Side-chain substitutions in a minibinder against XerD

The binder covers a surface near the N terminus of the tyrosine recombinase XerD from uncultured Acetatifactor sp., made of neighboring helices and the loops beside them. The sequence used here may be only one domain of the protein.

Target sequence: MKTTDFAECLTAFLKIYLSSRNMSENTVKSYRDTFKLILVFSEEQYHISAERLTLEKFNSDFIENFLMWLNTNRDNSVSTQNQRLAAIHAFIHYIKTRKPEYLFQNQRILEISSLRQPQPELAYLTAETVKSVIAEISMTTRFGRRDAVLLSLLYDSAARVQELTDLRVRDVRLVKPYTVTLTGKGNKARTVPISTNMAEILKSYIKENHLSVNEKLDYPLFFNHQRHKMTRAGIA

Starting binder, 69 residues: MRRSRQASNMIEILEFFLEMSPYVSVEQMEEALREAEEASRGLSPEDRRIVNRVLRRFRRRLREMKREQ

In silico complex, binder last:
């Protein structure tokens, strides 16, 4: 059985981590998962089986098409795509000095930039920028104040927008310790601490919207004009 | 906390080698086995039990590959 130079280099690269105590479990898992996906992509889109994939074919065009394939066919998260690119760059750094015949090809792969962040623009802003955006929201209307509270919580909790639109009044704890309970992908709930300042903001919001009574515990915390939970499009 | 970082890394990599086994040489699989066996000597008894389950699968696959040569 012939082994390609890609397979030889990949196995040599991954062997380094068999005894590693310093590499996080998530990093090694990310590397393994990335190269498994690359083999799937190569077979499905290029009709190149793993036994025929060479370093010559593992070029910048191939990598850019792989990243596009991930966006279209798998996970649409830019954060995940940046993790995949990081794994590829780690592999390229490993082979650079060992395979000088691919110097220009490998340099072009290293020049592929990180994609834009996939999170809502609001979640990545600095504290000063978030304050600036909130200051531009009209505080004279009930929905303007709602939007300001939503943006504040998005920043304070580092939640995804969908997780906040799914929040119910019962999911917010406004006695110490102050927390919110978020339900993420796969219906996995997590409880996240919030600041005292954020808790005071939420107390005022709940009072203003008459949400403090027990029969409203299952109501959406953030709702539209018709008292339904907000959609992701309505927030964007 | 159920297993050490080293044991988890070993399992992930050994499982990937098993998946790659149709495409890699017997010598590459043997080298990976030697390194994994050496690294496993430093593991706790519980971690070594978990890793040994993967190593048994790895040794079985390696024997199968040698018969196919």
């Amino acid at each position: 059985m012939k082994t390609t130079d890609f397979a030889e280099c990949l196995t040599a690269f991954l062997k380094i981590y068999l005894s590693s105590r310093n590499m996080s479990e998530n990093t090694v898992k990310s590397y393994r998962d990335t190269f498994k996906l690359i083999l799937v992509f190569s077979e499905e889109q290029y009709h190149i089986s793993a036994e025929r994939l060479t370093l010559e074919k593992f070029n910048s065009d191939f990598i850019e098409n792989f990243l596009m394939w991930l966006n279209t066919n798998r996970d649409n998260s830019v954060s995940t795509q940046n993790q995949r690119l990081a794994a590829i760059h780690a592999f390229i750094h490993y082979i650079k000095t060992r395979k000088p015949e691919y110097l220009f090809q490998n340099q072009r792969i290293l020049e592929i930039s990180s994609l834009r962040q996939p999170q809502p623009e609001l979640a990545y802003l600095t504290a000063e920028t978030v304050k600036s955006v909130i200051a531009e929201i009209s505080m004279t209307t009930r929905f303007g104040r709602r939007d300001a509270v939503l943006l504040s919580l998005l920043y304070d909790s580092a939640a995804r927008v969908q997780e906040l639109t799914d929040l119910r009044v019962r999911d917010v704890r406004l006695v110490k310790p102050y927390t919110v309970t978020l339900t993420g992908k796969g219906n996995k709930a997590r409880t996240v601490p919030i600041s005292t300042n954020m808790a005071e903001i939420l107390k005022s919001y709940i009072k203003e919207n008459h949400l403090s009574v027990n029969e409203k515990l299952d109501y959406p915390l953030f709702f539209n004009h018709q008292r339904h939970k907000m959609t992701r499009a309505g927030i964007a | 906390m159920r297993r050490s970082r080293q044991a988890s890394n070993m399992i992930e990599i050994l499982e990937f080698f098993l998946e790659m086994s149709p495409y890699v040489s017997v010598e590459q699989m043997e080298e990976a086995l030697r390194e994994a066996e050496e690294a496993s000597r430093g593991l706790s008894p519980e971690d070594r039990r978990i890793v040994n389950r993967v190593l048994r699968r790895f040794r079985r696959r390696l024997r199968e590959m040698k018969r196919e040569q």

All structures and binding effects here are computed predictions, not measurements. Each trial is compared with the working design, the best so far, and its substitutions carry forward only where stated.

Trial 1 changes E to V at position 12, in the binder's first helix. The starting design has no reliable pose, so the glutamate has no known partners. With valine, the binder is predicted to bind the target far more readily, and this becomes the working design. V12 rests against target V28 and the long side chains of K29 and R32. A small nonpolar group probably suits a spot where a carboxylate would be costly to bury.

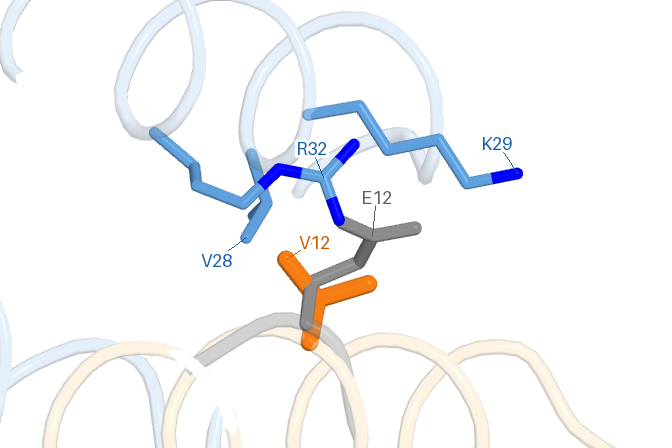
E to V at position 12 beside target V28, K29 and R32, with the old side chain gray, the new one orange and target residues blue. Only one of the repeated predictions is pictured each time, with dashes for its possible hydrogen bonds; the text follows the consensus of the predictions, so the two can differ.

Trial 2 makes two substitutions in the binder's loop, P to Y at position 22 and Y to I at position 23. The proline grazes target M1, while the tyrosine lies against target A50 and E51. The modelled interface binds better, and both substitutions join the working design. Y22 now covers A50 and E51. I23 touches them too, reaches target A7 and hydrogen bonds through its backbone to target T3. The fuller coverage may explain the gain, though neither substitution can be credited alone.

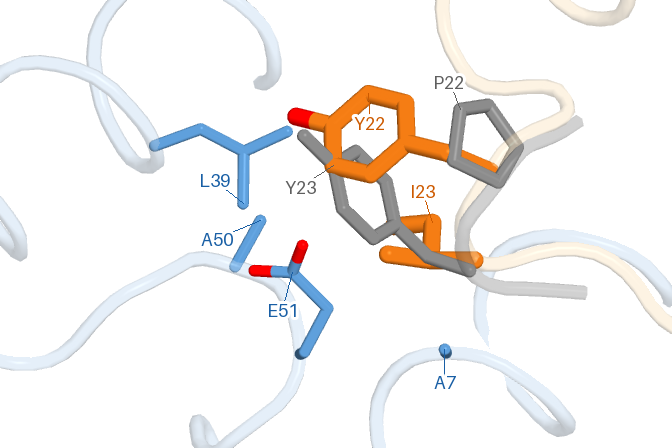
P to Y at position 22 and Y to I at position 23, with target A7, L39, A50 and E51.

Trial 3 changes Q to K at position 6, in the first helix, where glutamine sits against target S19 and R21 and hydrogen bonds to R21. The substitution is predicted to loosen binding greatly. No dependable pose remains. Lysine cannot accept a hydrogen bond with its side chain, and its positive charge is likely unwelcome beside an arginine.

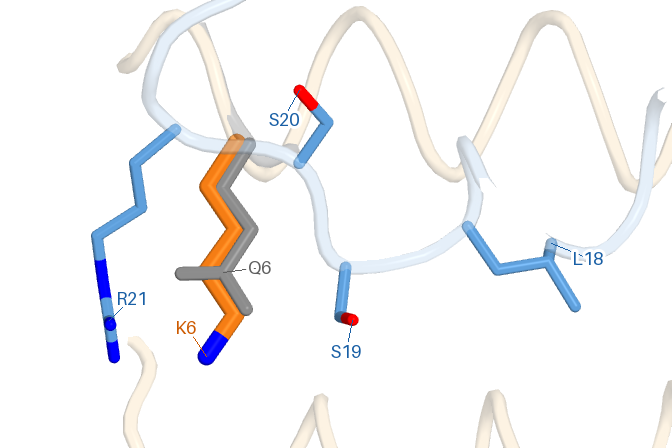
Q to K at position 6, overlaid on the working design's pose near target S19, S20 and R21.

Trial 4 changes E to F at position 31, in the second helix, where glutamate forms a salt bridge with target K15. The binder is now expected to bind less readily. The ring lies against K15, but that contact apparently does not make up for the lost charge pair.

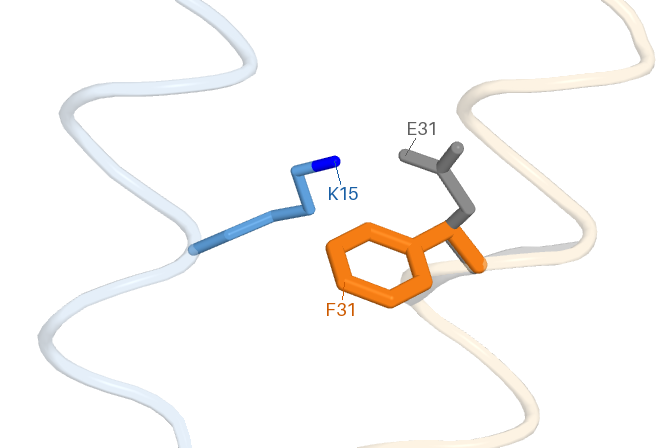
E to F at position 31, with target K15.

Trial 5 changes N to Y at position 9 and F to Y at position 17, both in the first helix. N9 hydrogen bonds to the backbone of target S20 and M23 and touches V28, while F17 meets target T11, L14 and K15. This variant's interface is predicted to bind far worse, and its placement becomes uncertain. A bulky ring may not fit where the small amide reaches the backbone, but the added hydroxyl at 17 could also contribute.

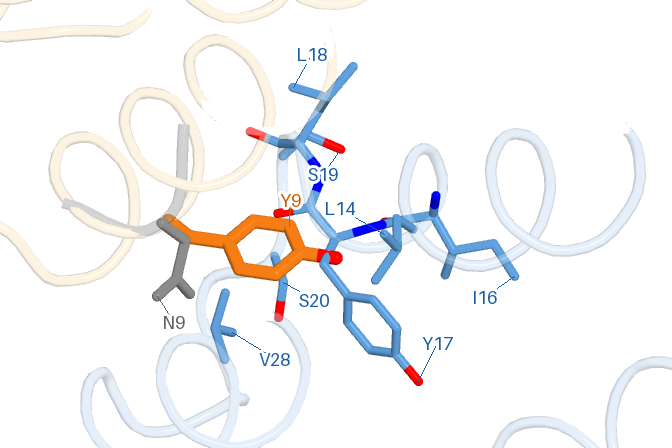
N to Y at position 9, overlaid on the working design's pose near target Y17, L18, S20 and V28.

Trial 6 changes S to I at position 25, a loop residue that only brushes target T3. The substitution loosens predicted binding. Isoleucine makes fuller contact with T3, so the contacts do not explain the loss.

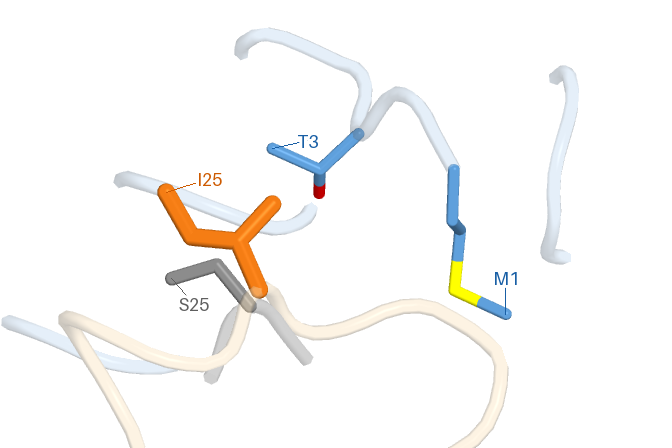
S to I at position 25, with target M1 and T3.

Trial 7 alters the second helix, with Q to A at position 28 and E to R at position 35. Q28 lies against target E8 and T11 and hydrogen bonds to the E8 backbone, and E35 forms a salt bridge with target K15. The binder is predicted to bind far less readily. It has no settled pose. Alanine gives up the hydrogen bond and arginine brings like charges together, and either could be responsible.

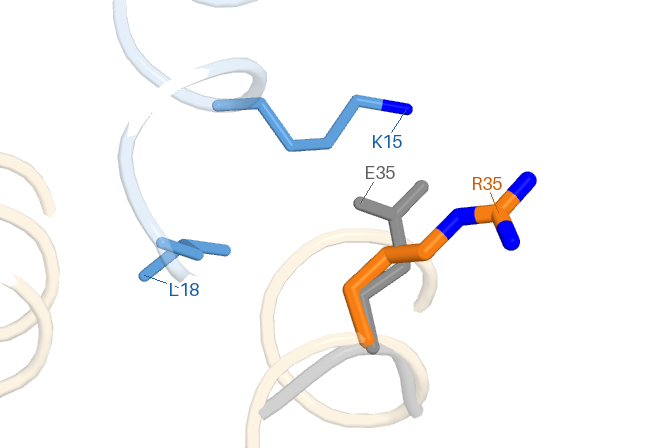
E to R at position 35, overlaid on the working design's pose near target K15 and L18.

Trial 8 changes F to R at position 16, in the first helix, and V to Y at position 24, in the loop. F16 nestles among target L14, R32, F35 and K36, whereas V24 lightly touches target T3 and T11. The computed interface binds far worse, with no trustworthy pose. Arginine seems a poor match for a greasy patch edged with positive charges, though the larger residue at 24 may share the blame.

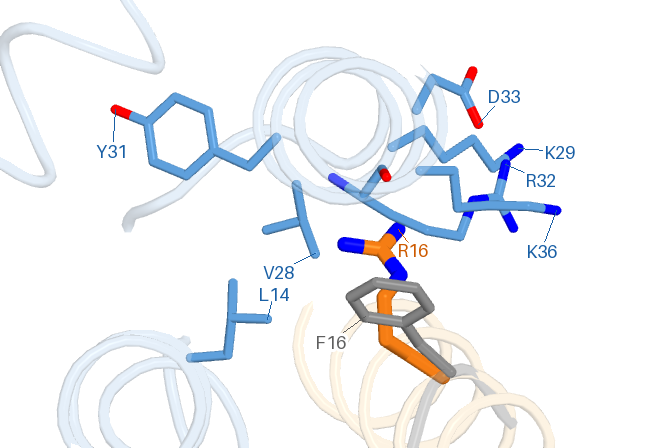
F to R at position 16, overlaid on the working design's pose near target L14, R32 and K36.

Trial 9 changes E to A at position 19, in the first helix, where glutamate forms a salt bridge with target K36. The substitution is expected to loosen binding sharply. The binder can no longer be placed with confidence, which suggests that this charge pair helps hold it in position.

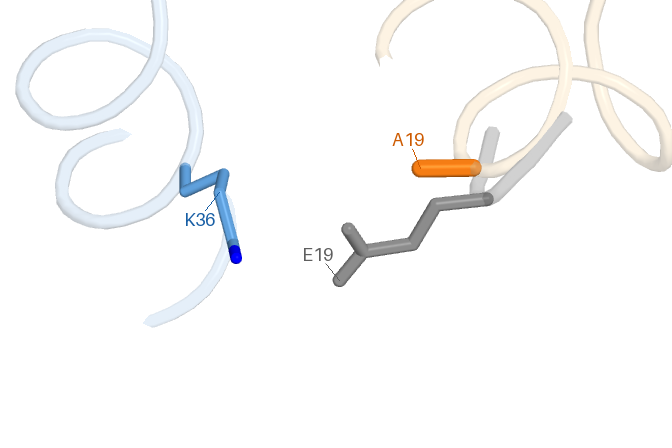
E to A at position 19, overlaid on the working design's pose near target K36.

Trial 10 changes E to D at position 31, the second-helix partner of target K15. The binder is predicted to bind about as before, so E31 stays. Aspartate keeps the salt bridge. Taken with the phenylalanine result, this suggests that charge matters more here than length.

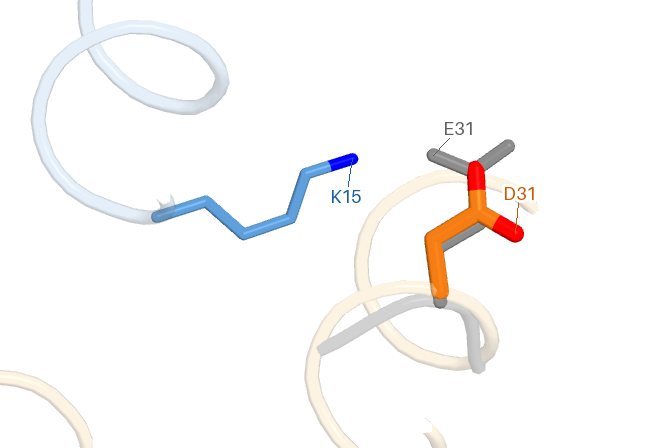
E to D at position 31, with target K15.

Trial 11 changes only F to I at position 16, replacing the ring that contacts target L14, R32, F35 and K36. The interface is predicted to bind far worse, and no reliable pose emerges. Being hydrophobic is apparently not enough, since the shorter, branched side chain probably cannot fill the space as a flat ring does.

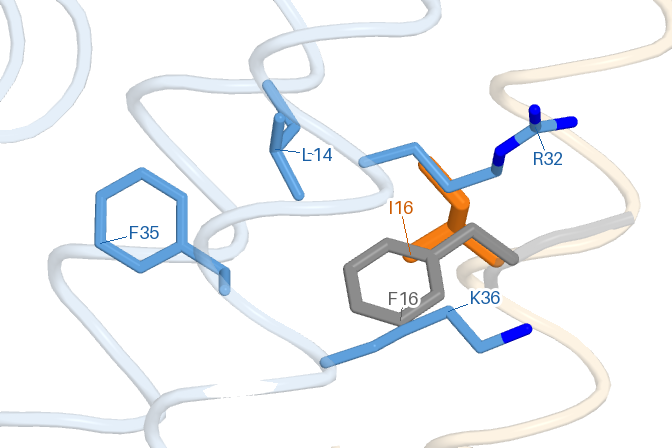
F to I at position 16, with target L14, R32, F35 and K36.

Trial 12 changes R to M at position 5, early in the first helix, and V to T at position 24, in the loop. R5 rests on target S24, and V24 skims target T3 and T11. Together the substitutions greatly loosen modelled binding and leave the pose undetermined. These modest contacts do not explain so large a loss, and the two effects cannot be separated.

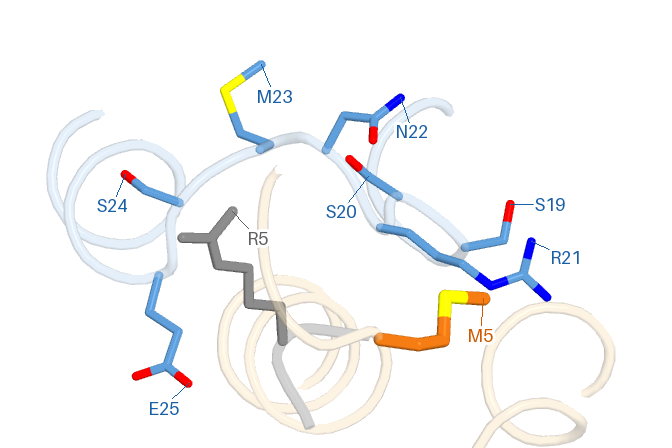
R to M at position 5, overlaid on the working design's pose near target M23, S24 and E25.

Trial 13 changes L to Q at position 14, in the first helix, where leucine leans on target L18. The binder is now predicted to bind far less readily. It moves to a different site, with Q14 against target I134, M139 and A148 and hydrogen bonded to S152 and the A148 backbone. These contacts belong to a less favored pose, and the original site probably depends on the nonpolar pairing with L18.

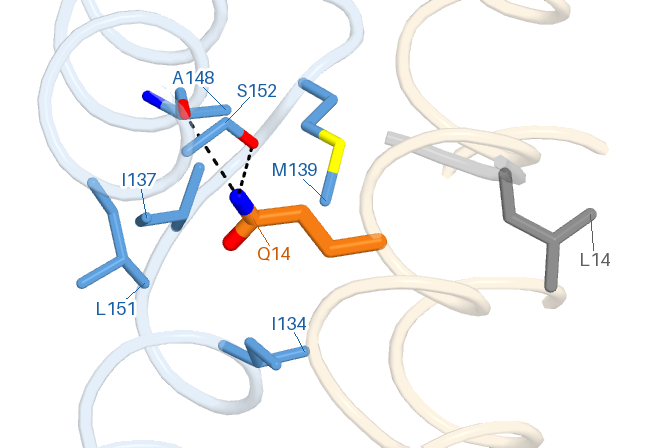
L to Q at position 14, with the earlier binder overlaid on the variant's pose near target I134, M139, A148 and S152.

Trial 14 changes E to S at position 19, the first-helix partner of target K36. The computed interface binds far worse and lacks a dependable pose. Serine is polar but, like alanine, short and uncharged, so the likely requirement is an acid that reaches the lysine.

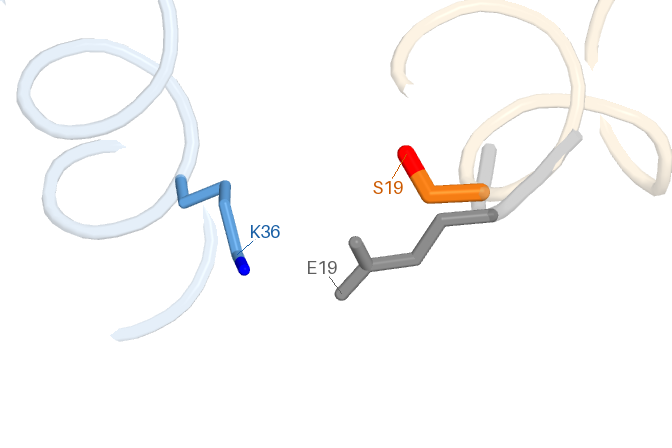
E to S at position 19, overlaid on the working design's pose near target K36.

Trial 15 changes F to L at position 17, in the first helix, where the ring contacts target T11, L14 and K15. The substitution is predicted to tighten binding and enters the working design. Leucine only grazes T11 and L14, so added contact is not the explanation. The smaller side chain may let its neighbors seat more comfortably.

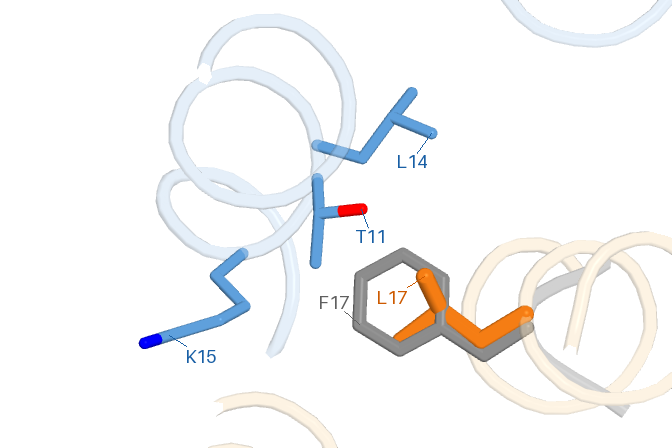
F to L at position 17, with target T11, L14 and K15.

Trial 16 changes R to V at position 5, whose arginine now lies along target M23 and S24. The binder is expected to bind much as before, and R5 stays. Valine touches target E25 instead, while binder S8 loses its hydrogen bond to E25. Arginine thus appears dispensable, which casts some suspicion on T24 in trial 12, although methionine at 5 is untested alone.

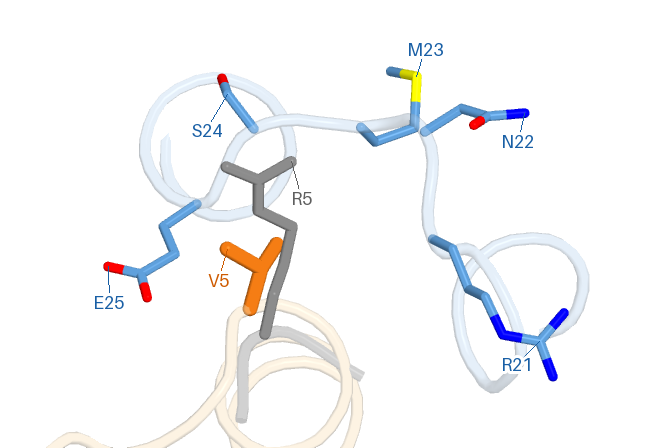
R to V at position 5, with target M23, S24 and E25.

Trial 17 changes A to V at position 32, in the second helix, where alanine touches target K15. The modelled interface binds essentially no differently, and A32 stays. Valine keeps that contact, and binder E35 also comes to rest against K15. There seems to be room for a little more bulk but no reward for it.

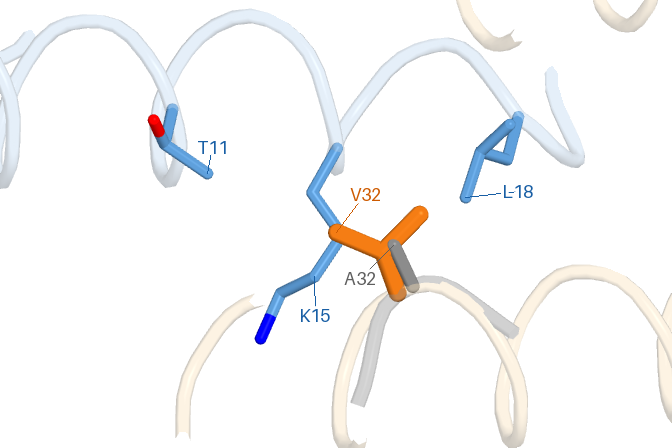
A to V at position 32, with target T11, K15 and L18.

Trial 18 changes Q to Y at position 6, in the first helix, and S to I at position 21, in the loop. Q6 contacts target S19 and hydrogen bonds to R21, while binder S21 has no lasting partner. The pair is predicted to loosen binding greatly. Y6 lies across target S19, S20 and R21 without the hydrogen bond, I21 brushes target M1, and binder Y22 loses its hold on A50 and E51. Disruption at either place could account for the result.

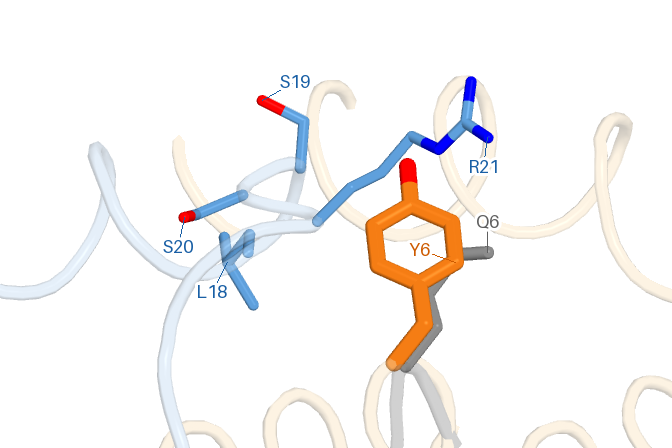
Q to Y at position 6, with target L18, S19, S20 and R21.

The best design overall comes from trial 15 and differs from the start by V12, L17, Y22 and I23. It has a confidently modelled interface and is predicted to bind far better than the starting design.

Final binder: MRRSRQASNMIVILEFLLEMSYIVSVEQMEEALREAEEASRGLSPEDRRIVNRVLRRFRRRLREMKREQ

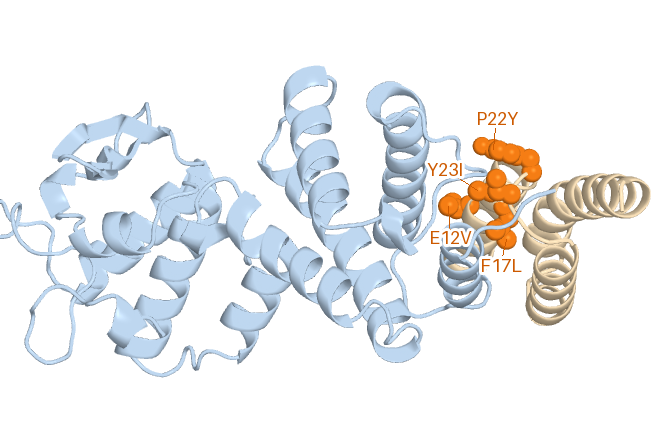
The final complex, with the target pale blue, the binder pale orange and the side chains that differ from the start as orange spheres.

The predictions favor a nonpolar face on the binder's first helix: a compact valine at 12 against target V28, K29 and R32, leucine at 14 against target L18, phenylalanine at 16 beside target L14 and F35, and leucine over phenylalanine at 17. Binder M10, I13 and M20 extend this face but are untested. In the loop, Y22 and I23 are favored as a pair over target A7, A50 and E51.

Around that core, the predictions favor acids facing the target's lysines, with glutamate at 19 for K36 and either glutamate or aspartate at 31 for K15. Glutamine at 6 is preferred beside target R21. Binder N9, Q28 and E35 also make polar contacts that look worth keeping, although each is changed only alongside another residue. Positions 5 and 32 tolerate valine without predicted gain.

The predictions argue against removing those acids, placing positive charge beside the target's basic residues, making position 14 polar, giving up the ring at 16 or putting isoleucine at 25. More contact alone does not reliably improve modelled binding on this surface.